User: The target is ATP synthase subunit delta from Alphaproteobacteria.

Target sequence: MSKISSNINESAKRYAKALILSSENKDPVIKNFRNDFDKLVTSYQEVEVFREFIMTPLINKNKKKEALIKILIKMNLSQEFINFFKIVANHGKLYLLEKIYNEFKKSLDEKEGITEVTVTTTLPLEKQFEENIVKNIGSKLKKKIRLNKLVDPELIGGIVIKIDSIMIDNSIKTKLLDYNLNERLG

Starting minibinder: GLTLAEMRRRYYRTMGEPEPPVDVEALSEDEKDNMALDLMAEALVNYFKTGDPELRFLFLMLAKYLAQ

Modelled complex:
Amino acid sequence: MSKISSNINESAKRYAKALILSSENKDPVIKNFRNDFDKLVTSYQEVEVFREFIMTPLINKNKKKEALIKILIKMNLSQEFINFFKIVANHGKLYLLEKIYNEFKKSLDEKEGITEVTVTTTLPLEKQFEENIVKNIGSKLKKKIRLNKLVDPELIGGIVIKIDSIMIDNSIKTKLLDYNLNERLG
Amino acid sequence: GLTLAEMRRRYYRTMGEPEPPVDVEALSEDEKDNMALDLMAEALVNYFKTGDPELRFLFLMLAKYLAQ
């Protein structure tokens, strides 16, 4: 990781923590920030021209801030959330938008004891099997689980489970190597 | 290229709203910038709601206008 990339990640983390602190750890306020941030980032990711607007160096910083504030107001985002982005815009850090969002989500998951688990299968996962995976992983980690499901037809049977940065490959090939889910998670 | 007055006219036509009578060419540069910022925000947010390609186009042209 380059020094420039490390500084960018540290800045995004500080902004995300500042947003959480501004909520005074009140759950309804944090939930509103999450909803507002989800809405903003969804629009950013889905609408190329909005993304280009945020990232372009060609628009004066103050004009960009003024335009963004008007956009956020018309999106009916909360005033406290808009005030946060006034600060980000004043610092010329709007290009960190998506990174701040990712750090904000990470911080909320840590606060709530939630671990993200991604399960990749060859075919769509049956609901009962899905529930068993969530229950077993949650009890072993002593954490709440947010499950992401992916289907990859190129898998040769079985299941691949990713828990944050740890990957547990339980495909047919890996299962023959005695890859125990309990031991990997313990 | 499109002038600010033309972009404003096309916006209201696209939205099906009567265009308020304003002499755009008589506005100060600050007033024109504020008008462009307002129209840009309106076009983008209504594009989120409708997907109308005219609103996408107007957003780009207004952003280009502000980048001058």

All structures and binding effects here are computed predictions, not experimental measurements.

The first step changes binder Ala41 to Asp and Ala67 to Phe. What happens?

Expert: Ala41, in helix 2, rests against target Lys70, Ile71 and Lys74, while Ala67, in helix 3, grazes target Leu58 and Ile59. The calculation strongly disfavors the pair, so the starting design remains the reference, the best so far. No reliable binding mode emerges. Burying a charge beside target Ile71 may be costly, but either substitution could be responsible.

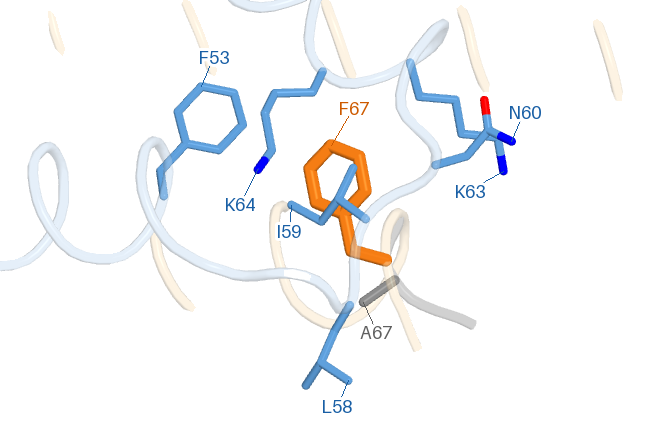
Ala67 to Phe is overlaid on the starting pose, with the old side chain gray, the new one orange, and target residues including Leu58 and Ile59 blue. In every panel, a dashed line is a polar contact in that particular model; the text follows the consensus of the predictions, so the two can differ.

User: What about binder Leu37 to Trp with Leu44 to Trp?

Expert: Both lie in helix 2, Leu37 against target Glu66, Ala67 and Lys70, and Leu44 against target Phe50 and Ile71. This step is heavily disfavored. The binder cannot be placed with confidence, perhaps because one or both tryptophans are too bulky.

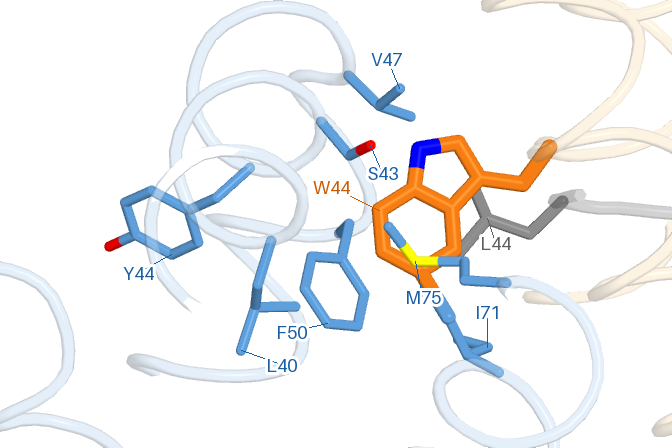
Leu44 to Trp is shown near target Val47, Phe50, Ile71 and Met75.

User: And binder Glu42 to Arg with Val45 to Arg?

Expert: Both helix 2 residues touch target Lys74, and Glu42 forms a salt bridge with it. The calculation disfavors the change by a wide margin. It finds no dependable complex, plausibly because the arginines bring positive charge close to that lysine.

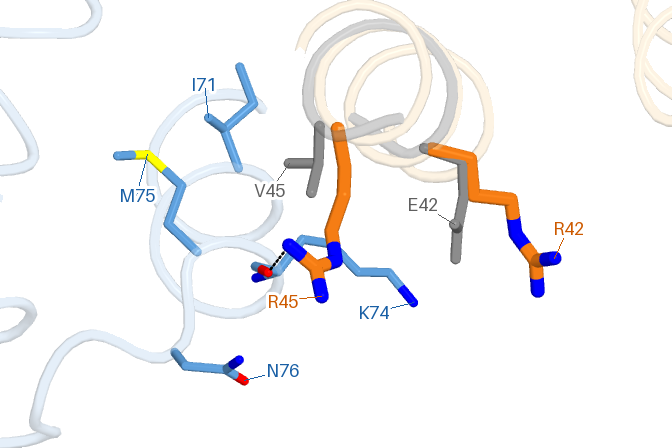
Glu42 to Arg and Val45 to Arg appear beside target Lys74 and Met75.

User: How does binder Glu42 to Ser with Phe48 to Leu fare?

Expert: Glu42 pairs with target Lys74, and Phe48, further along helix 2, contacts target Ser43, Val47, Phe50 and Met75. This step is strongly favored and becomes the reference. Ser42 hydrogen-bonds to target Lys74, while Leu48 retains only target Ser43. In helix 3, binder Arg56 gains a salt bridge to target Glu48, and binder Phe59 reaches target Phe50. Smaller side chains may let the helices settle better, though neither substitution can be credited alone.

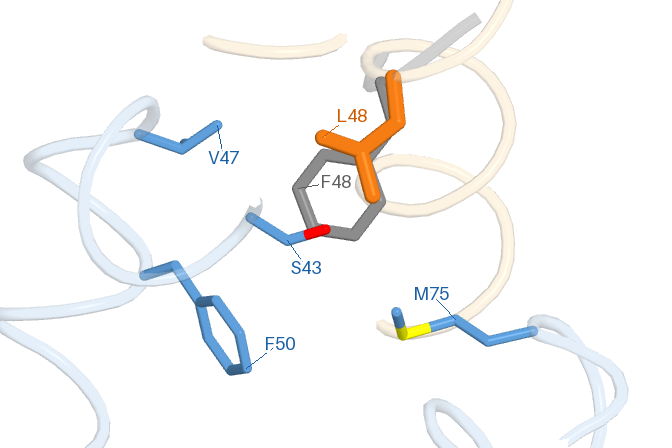
Phe48 to Leu is shown with target Ser43, Val47, Phe50 and Met75.

User: What does binder Ala41 to Thr do alone?

Expert: The alanine's methyl group sits among target Lys70, Ile71 and Lys74. Threonine is sharply disfavored by the calculation. The binder's placement becomes uncertain, suggesting that a side chain branching so near the backbone does not fit here.

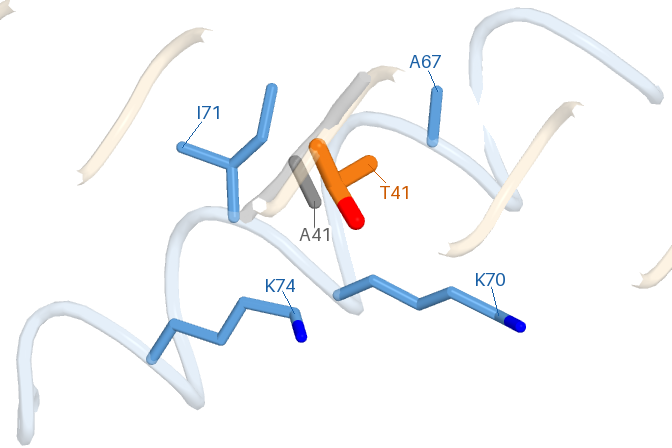
Ala41 to Thr appears among target Ala67, Lys70, Ile71 and Lys74.

User: And binder Leu60 to Lys?

Expert: Leu60, in helix 3, leans on target Val49. The calculation strongly favors lysine, which joins the reference. Lys60 keeps that contact, while binder Arg56 loses its salt bridge to target Glu48. These contacts do not explain the gain, although a positive charge may suit nearby target Glu52.

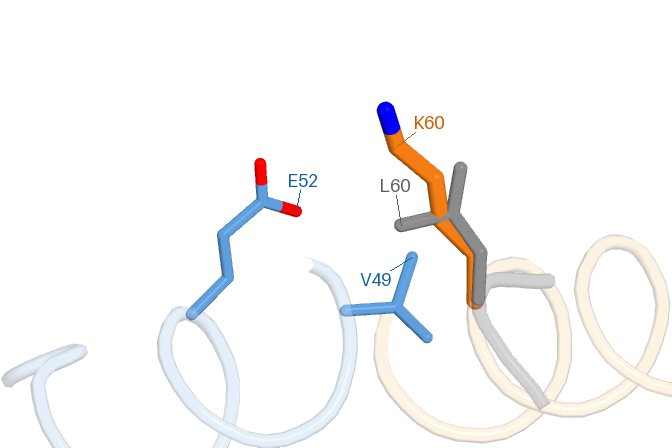
Leu60 to Lys is shown beside target Val49 and Glu52.

User: What follows from binder Leu37 to Arg with Ala41 to Glu?

Expert: Leu37 touches target Glu66, Ala67 and Lys70, and Ala41 touches target Lys70, Ile71 and Lys74. The combination is strongly disfavored. No convincing arrangement is predicted, possibly because long, charged side chains crowd the close approach of helix 2.

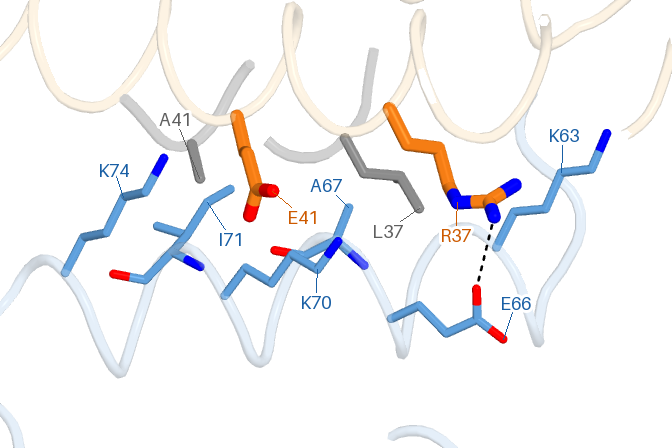
Leu37 to Arg and Ala41 to Glu appear with target Glu66, Lys70, Ile71 and Lys74.

User: How about binder Leu37 to Val with Ala67 to Met?

Expert: Leu37 lies against target Glu66, Ala67 and Lys70, and the binder's own Ala67 against target Leu58. The calculation is indifferent, so the reference stands. Val37 keeps the same partners, Met67 adds target Thr56 and Ile59, and binder Met40 reaches target Ala67. Extra contact need not improve predicted binding.

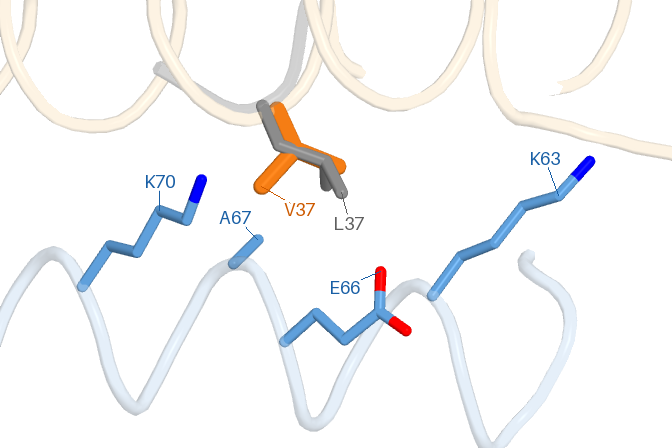
Leu37 to Val is shown with target Lys63, Glu66, Ala67 and Lys70.

User: What about binder Leu37 to Met with Leu44 to Phe?

Expert: Leu37 still meets target Glu66, Ala67 and Lys70, and Leu44 meets target Phe50 and Ile71. The pair is favored, and both substitutions carry forward. Met37 adds target Lys63, and Phe44 adds target Ser43, Val47 and Met75. Binder Val45 and Phe59 gain target Met75 and Ile71, respectively, and binder Lys60 forms a salt bridge with target Glu52. Binder Ala41 loses target Lys74, and binder Leu48 loses target Ser43. The phenyl ring may fill a hydrophobic hollow too small for tryptophan, but its contribution is not isolated.

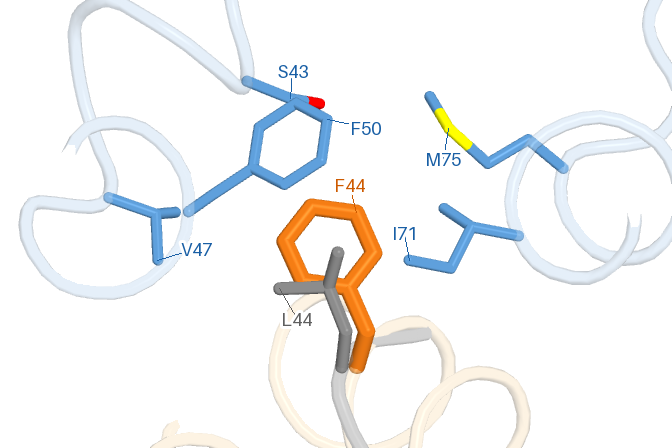
Leu44 to Phe appears among target Ser43, Val47, Phe50, Ile71 and Met75.

User: And binder Pro21 to Asp with Asn34 to Glu?

Expert: Pro21 lies in a loop without lasting target contact, while Asn34, in helix 2, hydrogen-bonds to target Lys70. This step is neither favored nor disfavored and is not kept. Asp21 finds no regular partner, Glu34 forms a salt bridge with target Lys70, and binder Ala41 regains target Lys74. Trading one polar interaction for another may gain little.

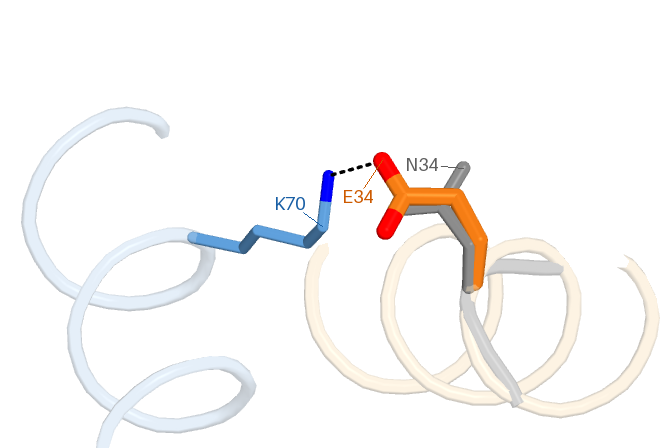
Asn34 to Glu is shown beside target Lys70.

User: What does binder Met37 to Glu do?

Expert: Met37 runs along target Lys63, Glu66, Ala67 and Lys70. The calculation has no real preference, leaving the reference unchanged. Glu37 loses target Lys63 but forms a salt bridge with target Lys70, and binder Phe44 loses target Met75. The gains and losses may cancel.

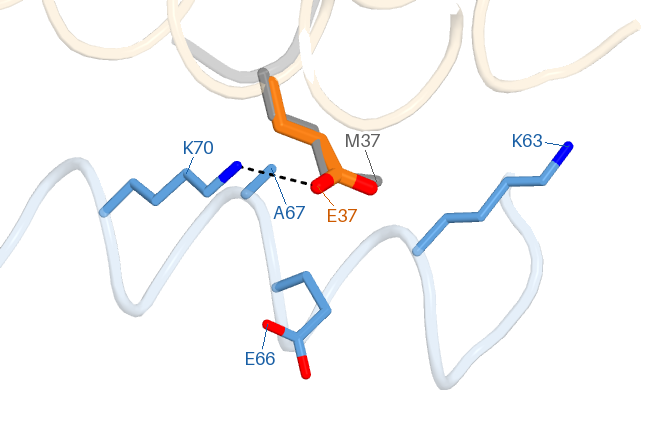
Met37 to Glu appears with target Lys63, Glu66, Ala67 and Lys70.

User: How does binder Asn34 to Asp with Ala41 to Lys fare?

Expert: Asn34 hydrogen-bonds to target Lys70, and Ala41 nestles against target Lys70 and Ile71. The calculation heavily disfavors this pair. It yields no trustworthy complex. Lysine could bring both crowding and repulsion near the target's lysines, though Asp34 may also contribute.

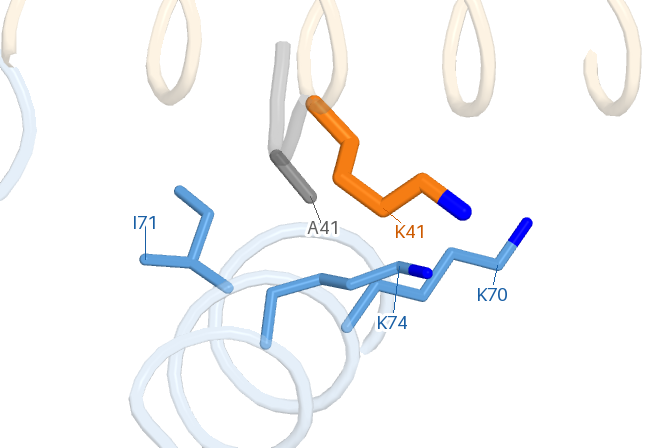
Ala41 to Lys is shown with target Lys70, Ile71 and Lys74.

User: And binder Ala41 to Glu by itself?

Expert: Ala41 again starts against target Lys70 and Ile71. Glutamate is disfavored, so alanine stays. Glu41 keeps those partners and forms a salt bridge with target Lys74, but binder Asp38, Phe44 and Val45 lose packing against target Lys70, Ser43 and Met75, respectively. Even with a complementary charge, the larger side chain seems to unsettle its neighbors.

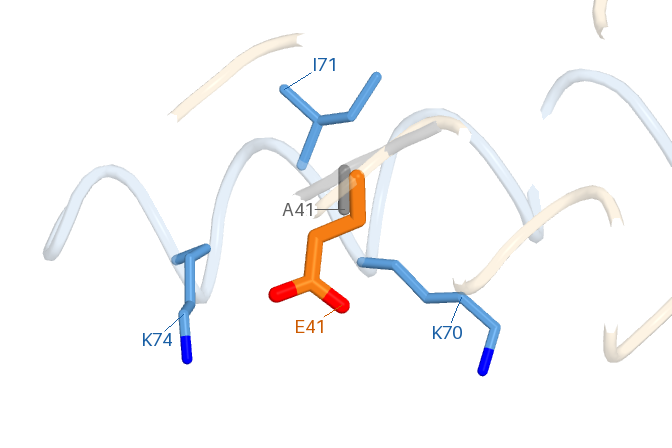
Ala41 to Glu appears beside target Lys70, Ile71 and Lys74.

User: What about binder Asn34 to Gln with Met37 to Glu?

Expert: Both contact target Lys70, and Met37 also touches target Lys63, Glu66 and Ala67. The result is about level with the reference, which stays. Gln34 makes a backbone hydrogen bond with target Lys70, and Glu37 forms a salt bridge with it. Binder Phe44 loses target Met75, and binder Lys60 loses target Glu52. Both substituted positions appear tolerant of these polar side chains.

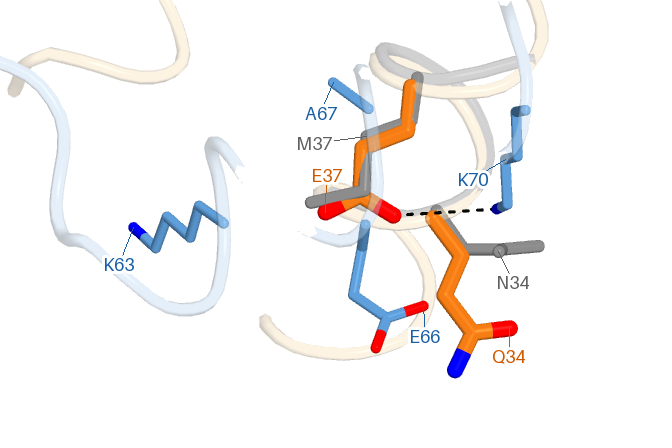
Asn34 to Gln and Met37 to Glu are shown with target Lys63, Glu66, Ala67 and Lys70.

User: And binder Asp33 to Pro with Ala67 to Gly?

Expert: Asp33, in helix 2, forms a salt bridge with target Lys63, and binder Ala67 touches target Leu58. The calculation is essentially neutral, and neither substitution is kept. Pro33 has no persistent partner, and Gly67 only brushes target Leu58 and Ile59, suggesting that the original contacts contribute little.

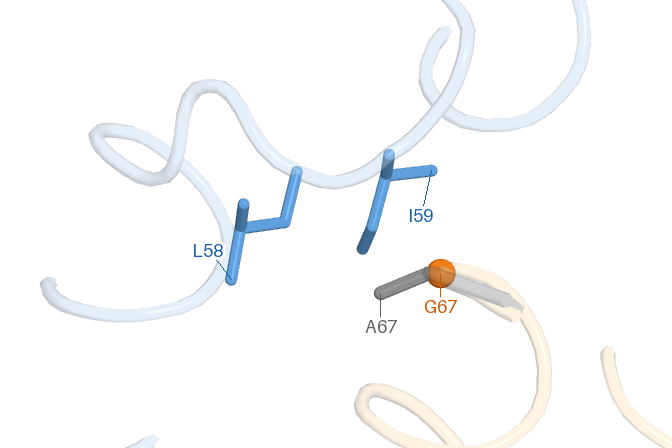
Ala67 to Gly appears beside target Leu58 and Ile59.

User: Which design is best overall, and what does this target want?

Expert: The best carries Leu37 to Met, Glu42 to Ser, Leu44 to Phe, Phe48 to Leu and Leu60 to Lys. It is strongly favored over the start, with a confidently predicted interface.

Its sequence: GLTLAEMRRRYYRTMGEPEPPVDVEALSEDEKDNMAMDLMASAFVNYLKTGDPELRFLFKMLAKYLAQ

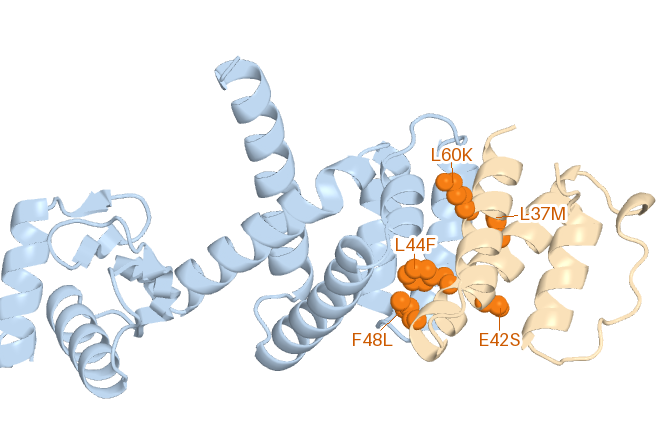
The whole complex shows the target in pale blue and the binder in pale orange, with side chains that differ from the start as orange spheres.

The predictions favor a hydrophobic center, with binder Phe44 and Phe59 against target Phe50 and Ile71, flanked by binder Met40, Val45 and Tyr47. Around it they favor polar partners for the target's charges: binder Asp38 for Lys70, binder Ser42 for Lys74 and binder Lys60 for Glu52. On the binder, Ser42 with Leu48, and Met37 with Phe44, are supported only as pairs.

Binder position 41 is best kept as small as alanine, since every variant replacing it is disfavored. Positions 33, 34, 37 and 67 accept several alternatives without predicted gain. The predictions argue against paired tryptophans at 37 and 44, and against paired arginines at 42 and 45, facing target Lys74.